Client: What is the target?

Consultant: It is a bacterial LUD domain-containing protein, possibly just one domain of it.

Its sequence is: MKPSEMFDPKWVDRFVKAAEAAAATVERIGRSPEALKSALVQAAGETEPVLLAEPDFLPPELFAPFRELSNVITHPDDKQLASVRIGVTDAFAGIARTGSVCVSISKNLGGSVSLFAREHIAVLDARSIVPRPRDLFSNHYFQRERLPENFVLITGPSATADMGELVRGVHGPGRVHILLII

Client: My starting binder is this nanobody: QVQLVESGGGLVQAGGSLRLSCAASGNLRNVLVMGWYRQTPGSQRELVATIYVENGNFAGNTNYVDSVKGRFTISGDNAKNTVYLQMSSLKPEDTAVYYCNLAKSSDDGTTIRRYWGQGTQVTVSS

Co-folded model of the target and the binder:
Amino acid sequence: MKPSEMFDPKWVDRFVKAAEAAAATVERIGRSPEALKSALVQAAGETEPVLLAEPDFLPPELFAPFRELSNVITHPDDKQLASVRIGVTDAFAGIARTGSVCVSISKNLGGSVSLFAREHIAVLDARSIVPRPRDLFSNHYFQRERLPENFVLITGPSATADMGELVRGVHGPGRVHILLII
Amino acid sequence: QVQLVESGGGLVQAGGSLRLSCAASGNLRNVLVMGWYRQTPGSQRELVATIYVENGNFAGNTNYVDSVKGRFTISGDNAKNTVYLQMSSLKPEDTAVYYCNLAKSSDDGTTIRRYWGQGTQVTVSS
Repeated sequence: MKPSEMFDPKWVDRFVKAAEAAAATVERIGRSPEALKSALVQAAGETEPVLLAEPDFLPPELFAPFRELSNVITHPDDKQLASVRIGVTDAFAGIARTGSVCVSISKNLGGSVSLFAREHIAVLDARSIVPRPRDLFSNHYFQRERLPENFVLITGPSATADMGELVRGVHGPGRVHILLII
Repeated sequence: QVQLVESGGGLVQAGGSLRLSCAASGNLRNVLVMGWYRQTPGSQRELVATIYVENGNFAGNTNYVDSVKGRFTISGDNAKNTVYLQMSSLKPEDTAVYYCNLAKSSDDGTTIRRYWGQGTQVTVSS
């Protein structure tokens, strides 16, 4: 069963309210590569280095115009991974009740971005919003291999993000911005 | 950390029945759901059935893929940390390797990890 078959616009509004209550920011965008590029550039700029974790769940072609920008890094070395402030991932789901984005930590870069980047921009398809975490395991949403083996639920920015580098390394991002594809 | 061991597979004639078992051991705190998946050669693994954990027990809701509804039943035994798949009215198209899966959260609820068994073969002959 595809996510769109369980889509309810009411869960989108609930997700946005909960995410903003958790101190994340949410921007609704159209489903096009150019809309995504424009929103990403507005959020991250074109001059500061940006880590892009290649999407596992959204179509890679959706990210193509953004990926072509000179400041976007998709294969960071260890120095880049340690120093870059802004990271972009897709999210395979959103949780309406908590405003959480679900990001795979099975892949090499996505886990690092979601845990260590100072600013995390998560790209989420509104059709992948479910009411509760348990709904991730319903055959209506994630019947097949699309559900990651390991993932994190990110509910707004970390309250401890300003306590220093060691604390930051174990507590998630200091800012969370969600680009919500309608 | 978590080990899952499936048993109960085998060869059965169409229309027959089998009961699969999956015994879980290791760190079983915060289990959210257990389930059965199946896979045929050349295909991706597909969900068959899930059972949710409520109040520490396998008494939660169940889900089934449409092709097995009314024929398969998932259940659990908390005392044995074991989940069962009772398969009835088996068809040749049910032939597959059946895998047990368990999803659990971290103690702070921020991470979910899934674990797999090694699988048990079910073969349904016509």

Where does it sit?

Consultant: Against a helix carrying the target's R134, F137 and S138, the loop that follows, and a strand from N150 to L153. Numbering is sequential along each chain, rather than following an antibody scheme. All structures and binding changes here are computed, not measured.

Client: Is the combination V33->P, T110->P, I112->F and R114->A favourable for binding?

Consultant: No, it is predicted to be very unfavourable. The binder's V33 rests on the target's F137, while T110, I112 and R114 in CDR3 make backbone hydrogen bonds with L153, F151 and E149. The variant has no reliable placement. Disrupting that strand-like pairing could explain it, but no edit can be singled out.

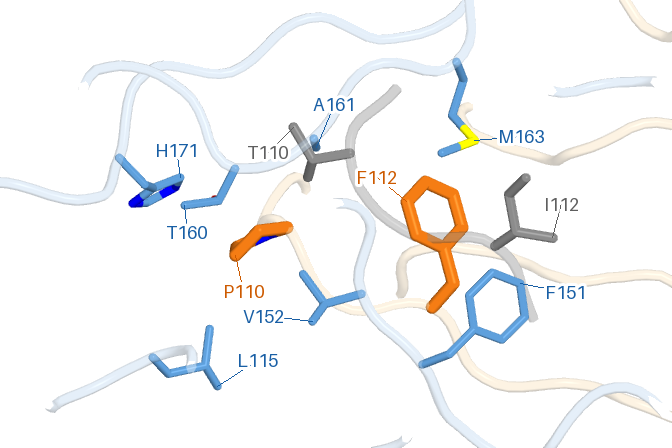
I112->F and T110->P near the target's F151 and V152, with old side chains gray, new ones orange and target residues blue. In every panel, a dashed line is a polar contact in that particular model; the description keeps to bonds found in a majority of the models.

Client: Is complex formation favoured or disfavoured by T111->V?

Consultant: Favoured in the prediction, so this design becomes the baseline. Threonine in this CDR3 position grazes the target's I105, F151 and V152; valine still brushes I105 and F151, and the binder's framework Y37 gains contact with F142. Replacing a hydroxyl with a methyl may suit these nonpolar neighbours.

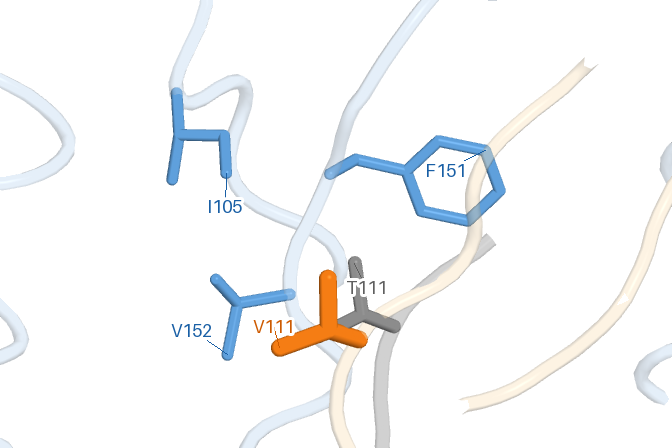
T111->V beside the target's I105, F151 and V152.

Client: What is the expected effect of T50->Y with G109->M?

Consultant: Much weaker predicted binding. T50 in CDR2 only skims the target's F137, and G109 in CDR3 skims L153. With both enlarged, no dependable pose emerges, perhaps because one or both lack room.

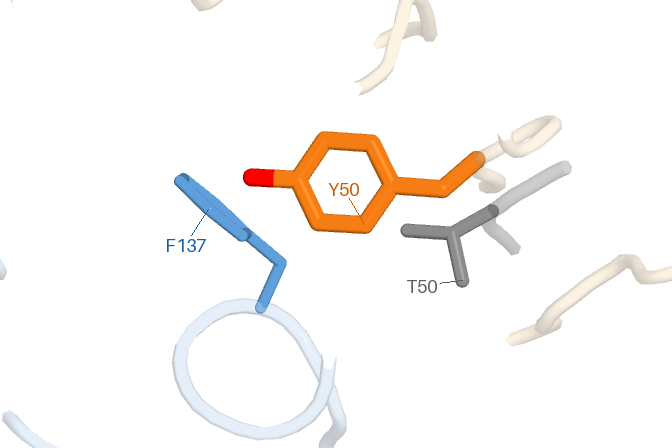
T50->Y beside the target's F137.

Client: Would Y52->F be favourable?

Consultant: It is predicted to be neutral, so the baseline stands. This CDR2 ring still lies against the target's R134 and F137 but loses its hydrogen bond to the R134 backbone. The pose shifts, and framework Y37 and L47 leave F142. The hydroxyl seems dispensable.

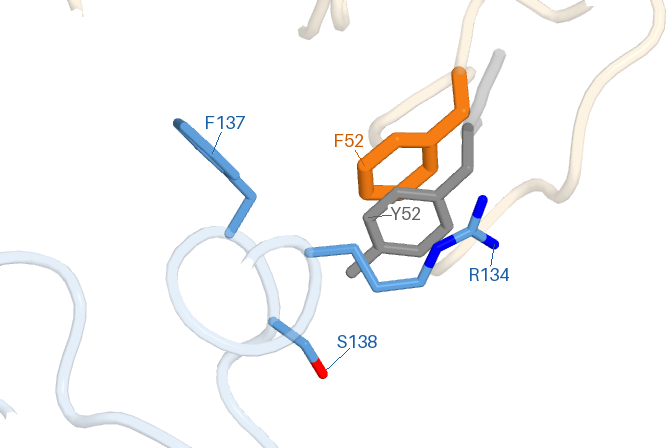
Y52->F with the target's R134, F137 and S138.

Client: Does R114->K favour or disfavour the complex?

Consultant: It strongly disfavours it in the model. Arginine lies along the target's L147 and E149, hydrogen-bonds to the L147 backbone and forms a salt bridge with E149. Lysine keeps the charge yet gives no trustworthy pose, suggesting that arginine's reach and branched hydrogen-bonding tip matter.

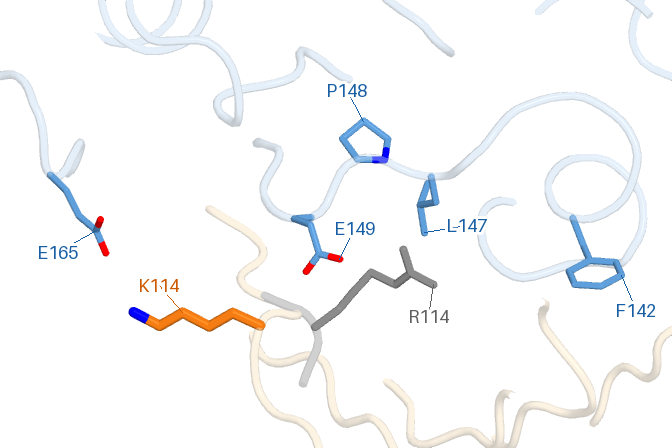
R114->K near the target's L147, P148 and E149.

Client: What should I expect from T110->S?

Consultant: Weaker predicted binding. Serine keeps the backbone bond to the target's L153, while the binder's Y37 and L47 lose F142. That loss also accompanies the neutral Y52->F, so the contacts don't fully explain the decline.

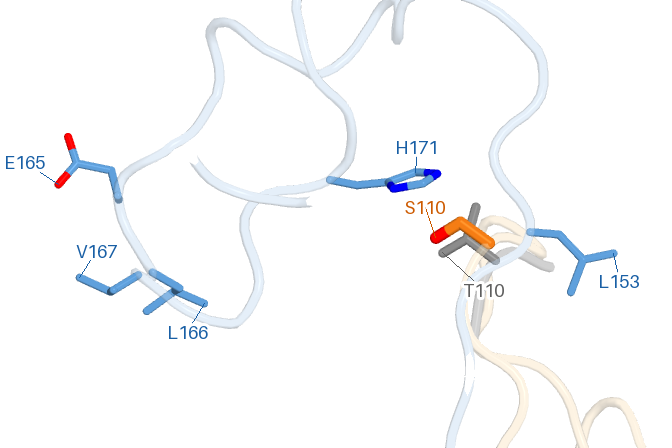
T110->S near the target's L153 and L166.

Client: Is T110->R with I112->P a favourable change?

Consultant: No, the prediction is far worse. Both original residues pair with the target strand, and I112 also nestles against F151 and L153; the variant cannot be placed with confidence. Proline has no backbone NH to donate, which could break the pairing, though arginine may contribute too.

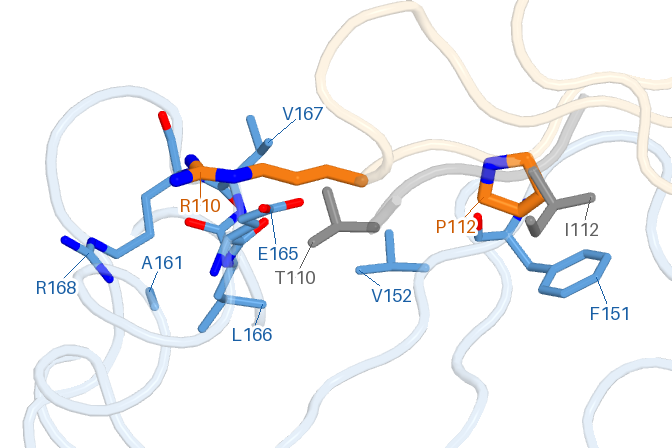
T110->R and I112->P laid onto the earlier design's pose, near the target's F151, V152 and L166.

Client: Is complex formation helped or hindered by L32->I?

Consultant: Hindered, the model says. Leucine at this CDR1 position has no lasting contact, whereas isoleucine reaches the target's F137. However, the binder's Y37 loses F142, and L47 loses both F142 and N139. The local gain may come at the framework's expense.

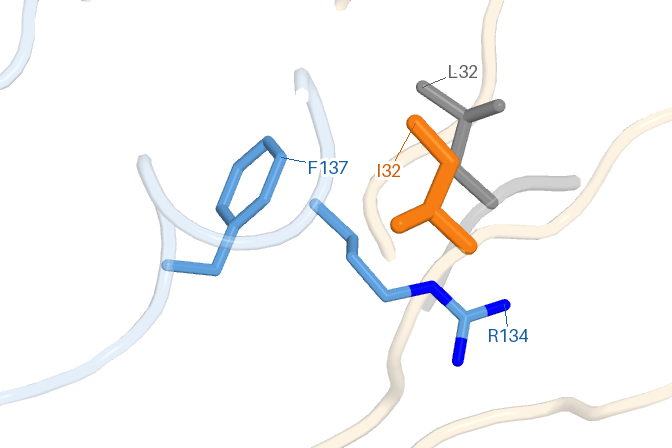
L32->I with the target's R134 and F137.

Client: What effect is expected from R114->M?

Consultant: It is expected to diminish binding greatly, and the pose becomes uncertain. Methionine is long and flexible, but can supply neither the salt bridge to the target's E149 nor the side-chain hydrogen bond to L147.

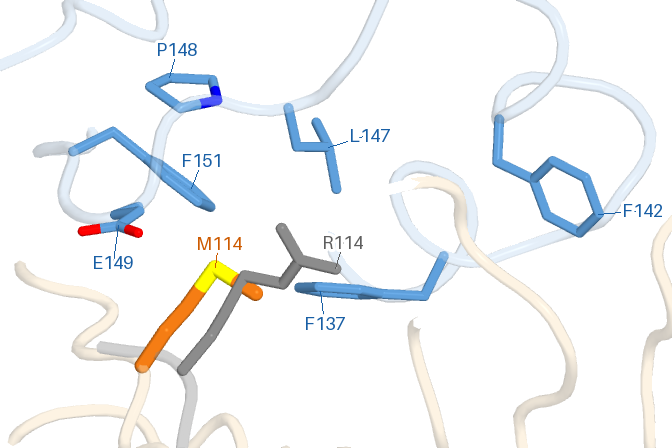
R114->M near the target's L147, E149 and F151.

Client: Are E54->Y and R114->F favourable together?

Consultant: No, they are predicted to be highly unfavourable. E54 in CDR2 forms a salt bridge with the target's R134, as R114 does with E149. The aromatic replacements remove both charges, and no convincing pose remains. This design cannot show what E54 alone is worth.

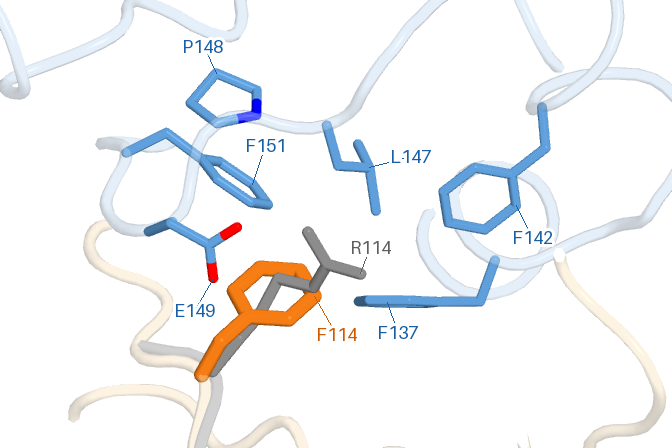
R114->F laid onto the earlier design's pose, near the target's F137, L147 and E149.

Client: Do L32->I, V33->P, Y52->F and N57->R together favour or disfavour the complex?

Consultant: They favour it in the prediction, and all enter the baseline. I32 joins P33 and F52 against the target's F137. F52 keeps touching R134 without the hydrogen bond, L47 leaves N139, and CDR2 position 57 stays free of steady contact. A nonpolar cluster around F137 may be the benefit. Since L32->I alone scores worse and Y52->F is neutral, context appears to matter.

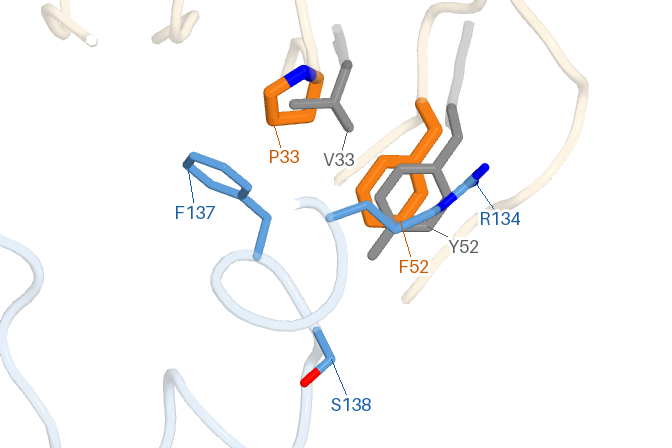
Y52->F and V33->P with the target's R134, F137 and S138.

Client: What is the expected effect of T110->S on this baseline?

Consultant: Essentially none is predicted, and threonine stays. The backbone bond to the target's L153 persists. The earlier penalty evidently depends on the surrounding design.

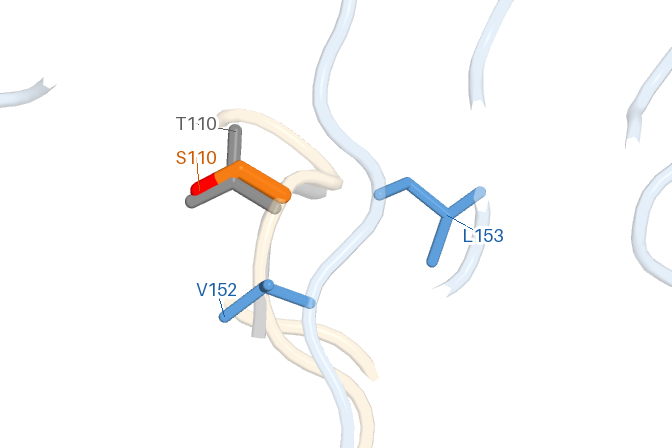
T110->S beside the target's V152 and L153.

Client: Is S106->N with D108->G favourable?

Consultant: Yes, it is predicted to be favourable, and both edits join the baseline. Neither CDR3 position has a steady contact beforehand; afterwards N106 just brushes the target's L166. That explains little. Glycine might ease the loop's turn, or losing a negative charge near the target's D162 might help, but neither edit is isolated.

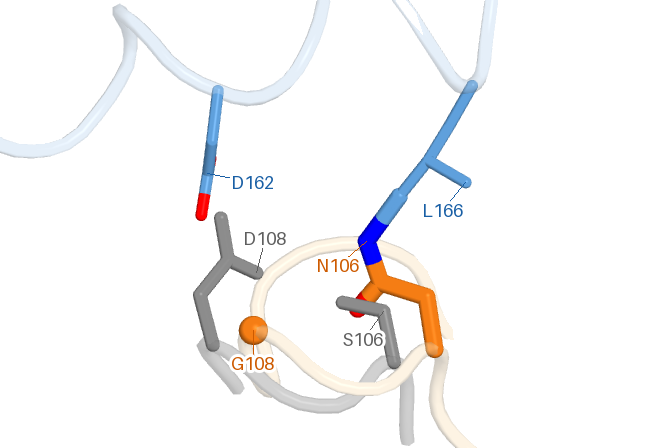
D108->G and S106->N near the target's D162 and L166.

Client: Is the complex favoured or disfavoured by V111->A?

Consultant: Neither, in the model, so valine stays. Alanine loses the light touch on the target's I105 but still grazes F151 and V152. Being nonpolar may matter more here than size.

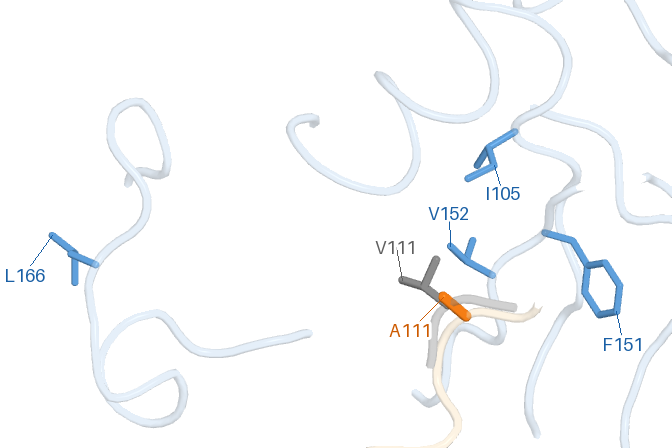
V111->A with the target's I105, F151 and V152.

Client: What do you expect from P33->V with F52->Q?

Consultant: A large drop in predicted binding. V33 still meets the target's F137, but where F52 covers R134, F137 and S138, glutamine merely grazes R134. The pose shifts: the binder's L47 trades Q143 for N139, and Y64 gains a backbone hydrogen bond to N139. Losing the ring is the likelier cause, though the edits come together.

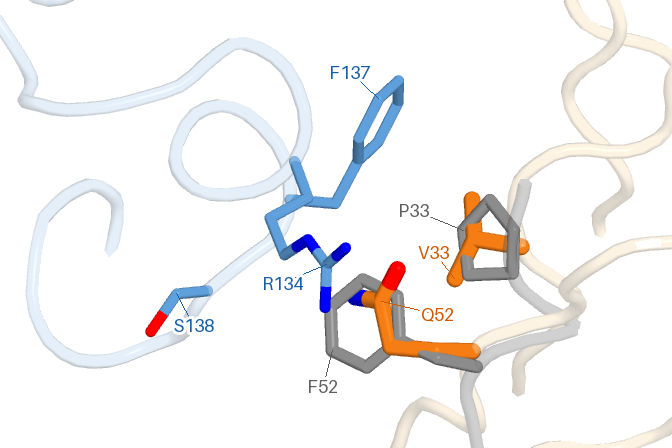
F52->Q and P33->V with the target's R134, F137 and S138.

Client: Would R57->N be favourable?

Consultant: It is predicted to be neutral, and arginine stays. Neither residue has a lasting target contact. Elsewhere, the binder's L47 swaps Q143 for N139, T50 hydrogen-bonds to the F137 backbone and T110 meets D162, with no net benefit. R57 therefore seems unlikely to drive the earlier gain.

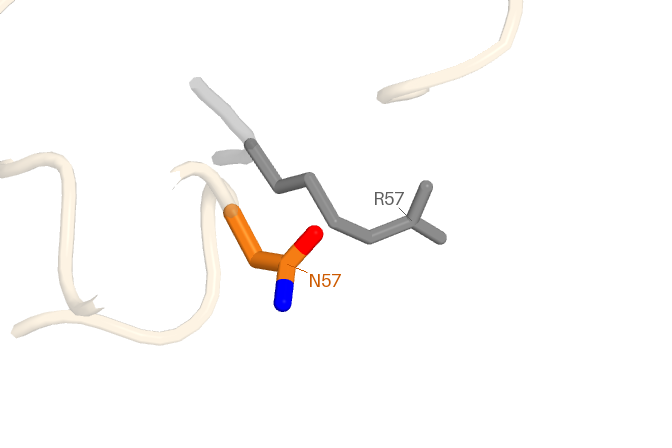
R57->N, with no target residue close enough to be drawn.

Client: Does R114->F alone favour or disfavour the complex?

Consultant: It is strongly disfavoured in the prediction. Phenylalanine keeps the backbone bond to the target's E149, lies against L147 and E149, and reaches F137, as I112 now does too. But the salt bridge and the hydrogen bond to L147 disappear, and extra nonpolar contact apparently cannot replace them.

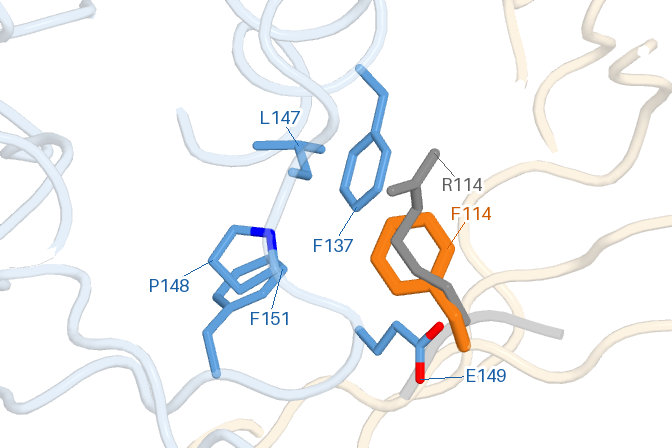
R114->F with the target's F137, L147 and E149.

Client: Which design is best overall?

Consultant: The one carrying L32->I, V33->P, Y52->F, N57->R, S106->N, D108->G and T111->V. It is predicted to bind far better than the start, with a confidently modelled interface.

Its sequence is: QVQLVESGGGLVQAGGSLRLSCAASGNLRNVIPMGWYRQTPGSQRELVATIFVENGRFAGNTNYVDSVKGRFTISGDNAKNTVYLQMSSLKPEDTAVYYCNLAKSNDGGTVIRRYWGQGTQVTVSS

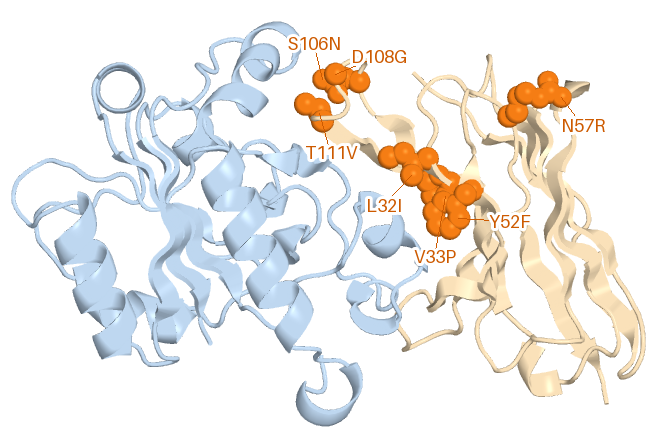
The whole final complex, with the target pale blue, the binder pale orange and side chains that differ from the start as orange spheres.

Client: What does this target want from a binder?

Consultant: The predictions favour a CDR3 whose backbone pairs with the target's L153, F151 and E149 through positions 110, 112 and 114. The clearest requirement is arginine at 114, bridging to E149 and bonding to the L147 backbone. Beside it, I112 supplies a nonpolar side chain for F151 and L153, R113 hydrogen-bonds to N150, and W116 to E149. Small nonpolar residues suit 111.

At the helix, the predictions favour surrounding the target's F137 with the binder's I32, P33, A103 and an aromatic ring at 52, while E54 pairs with R134. Position 57 appears tolerant, and N106 with G108 helps as a pair.

Avoid replacing R114, even with lysine. Be wary of prolines in the pairing strand, bulk at 50 and 109, and glutamine at 52, although these appear only in combinations.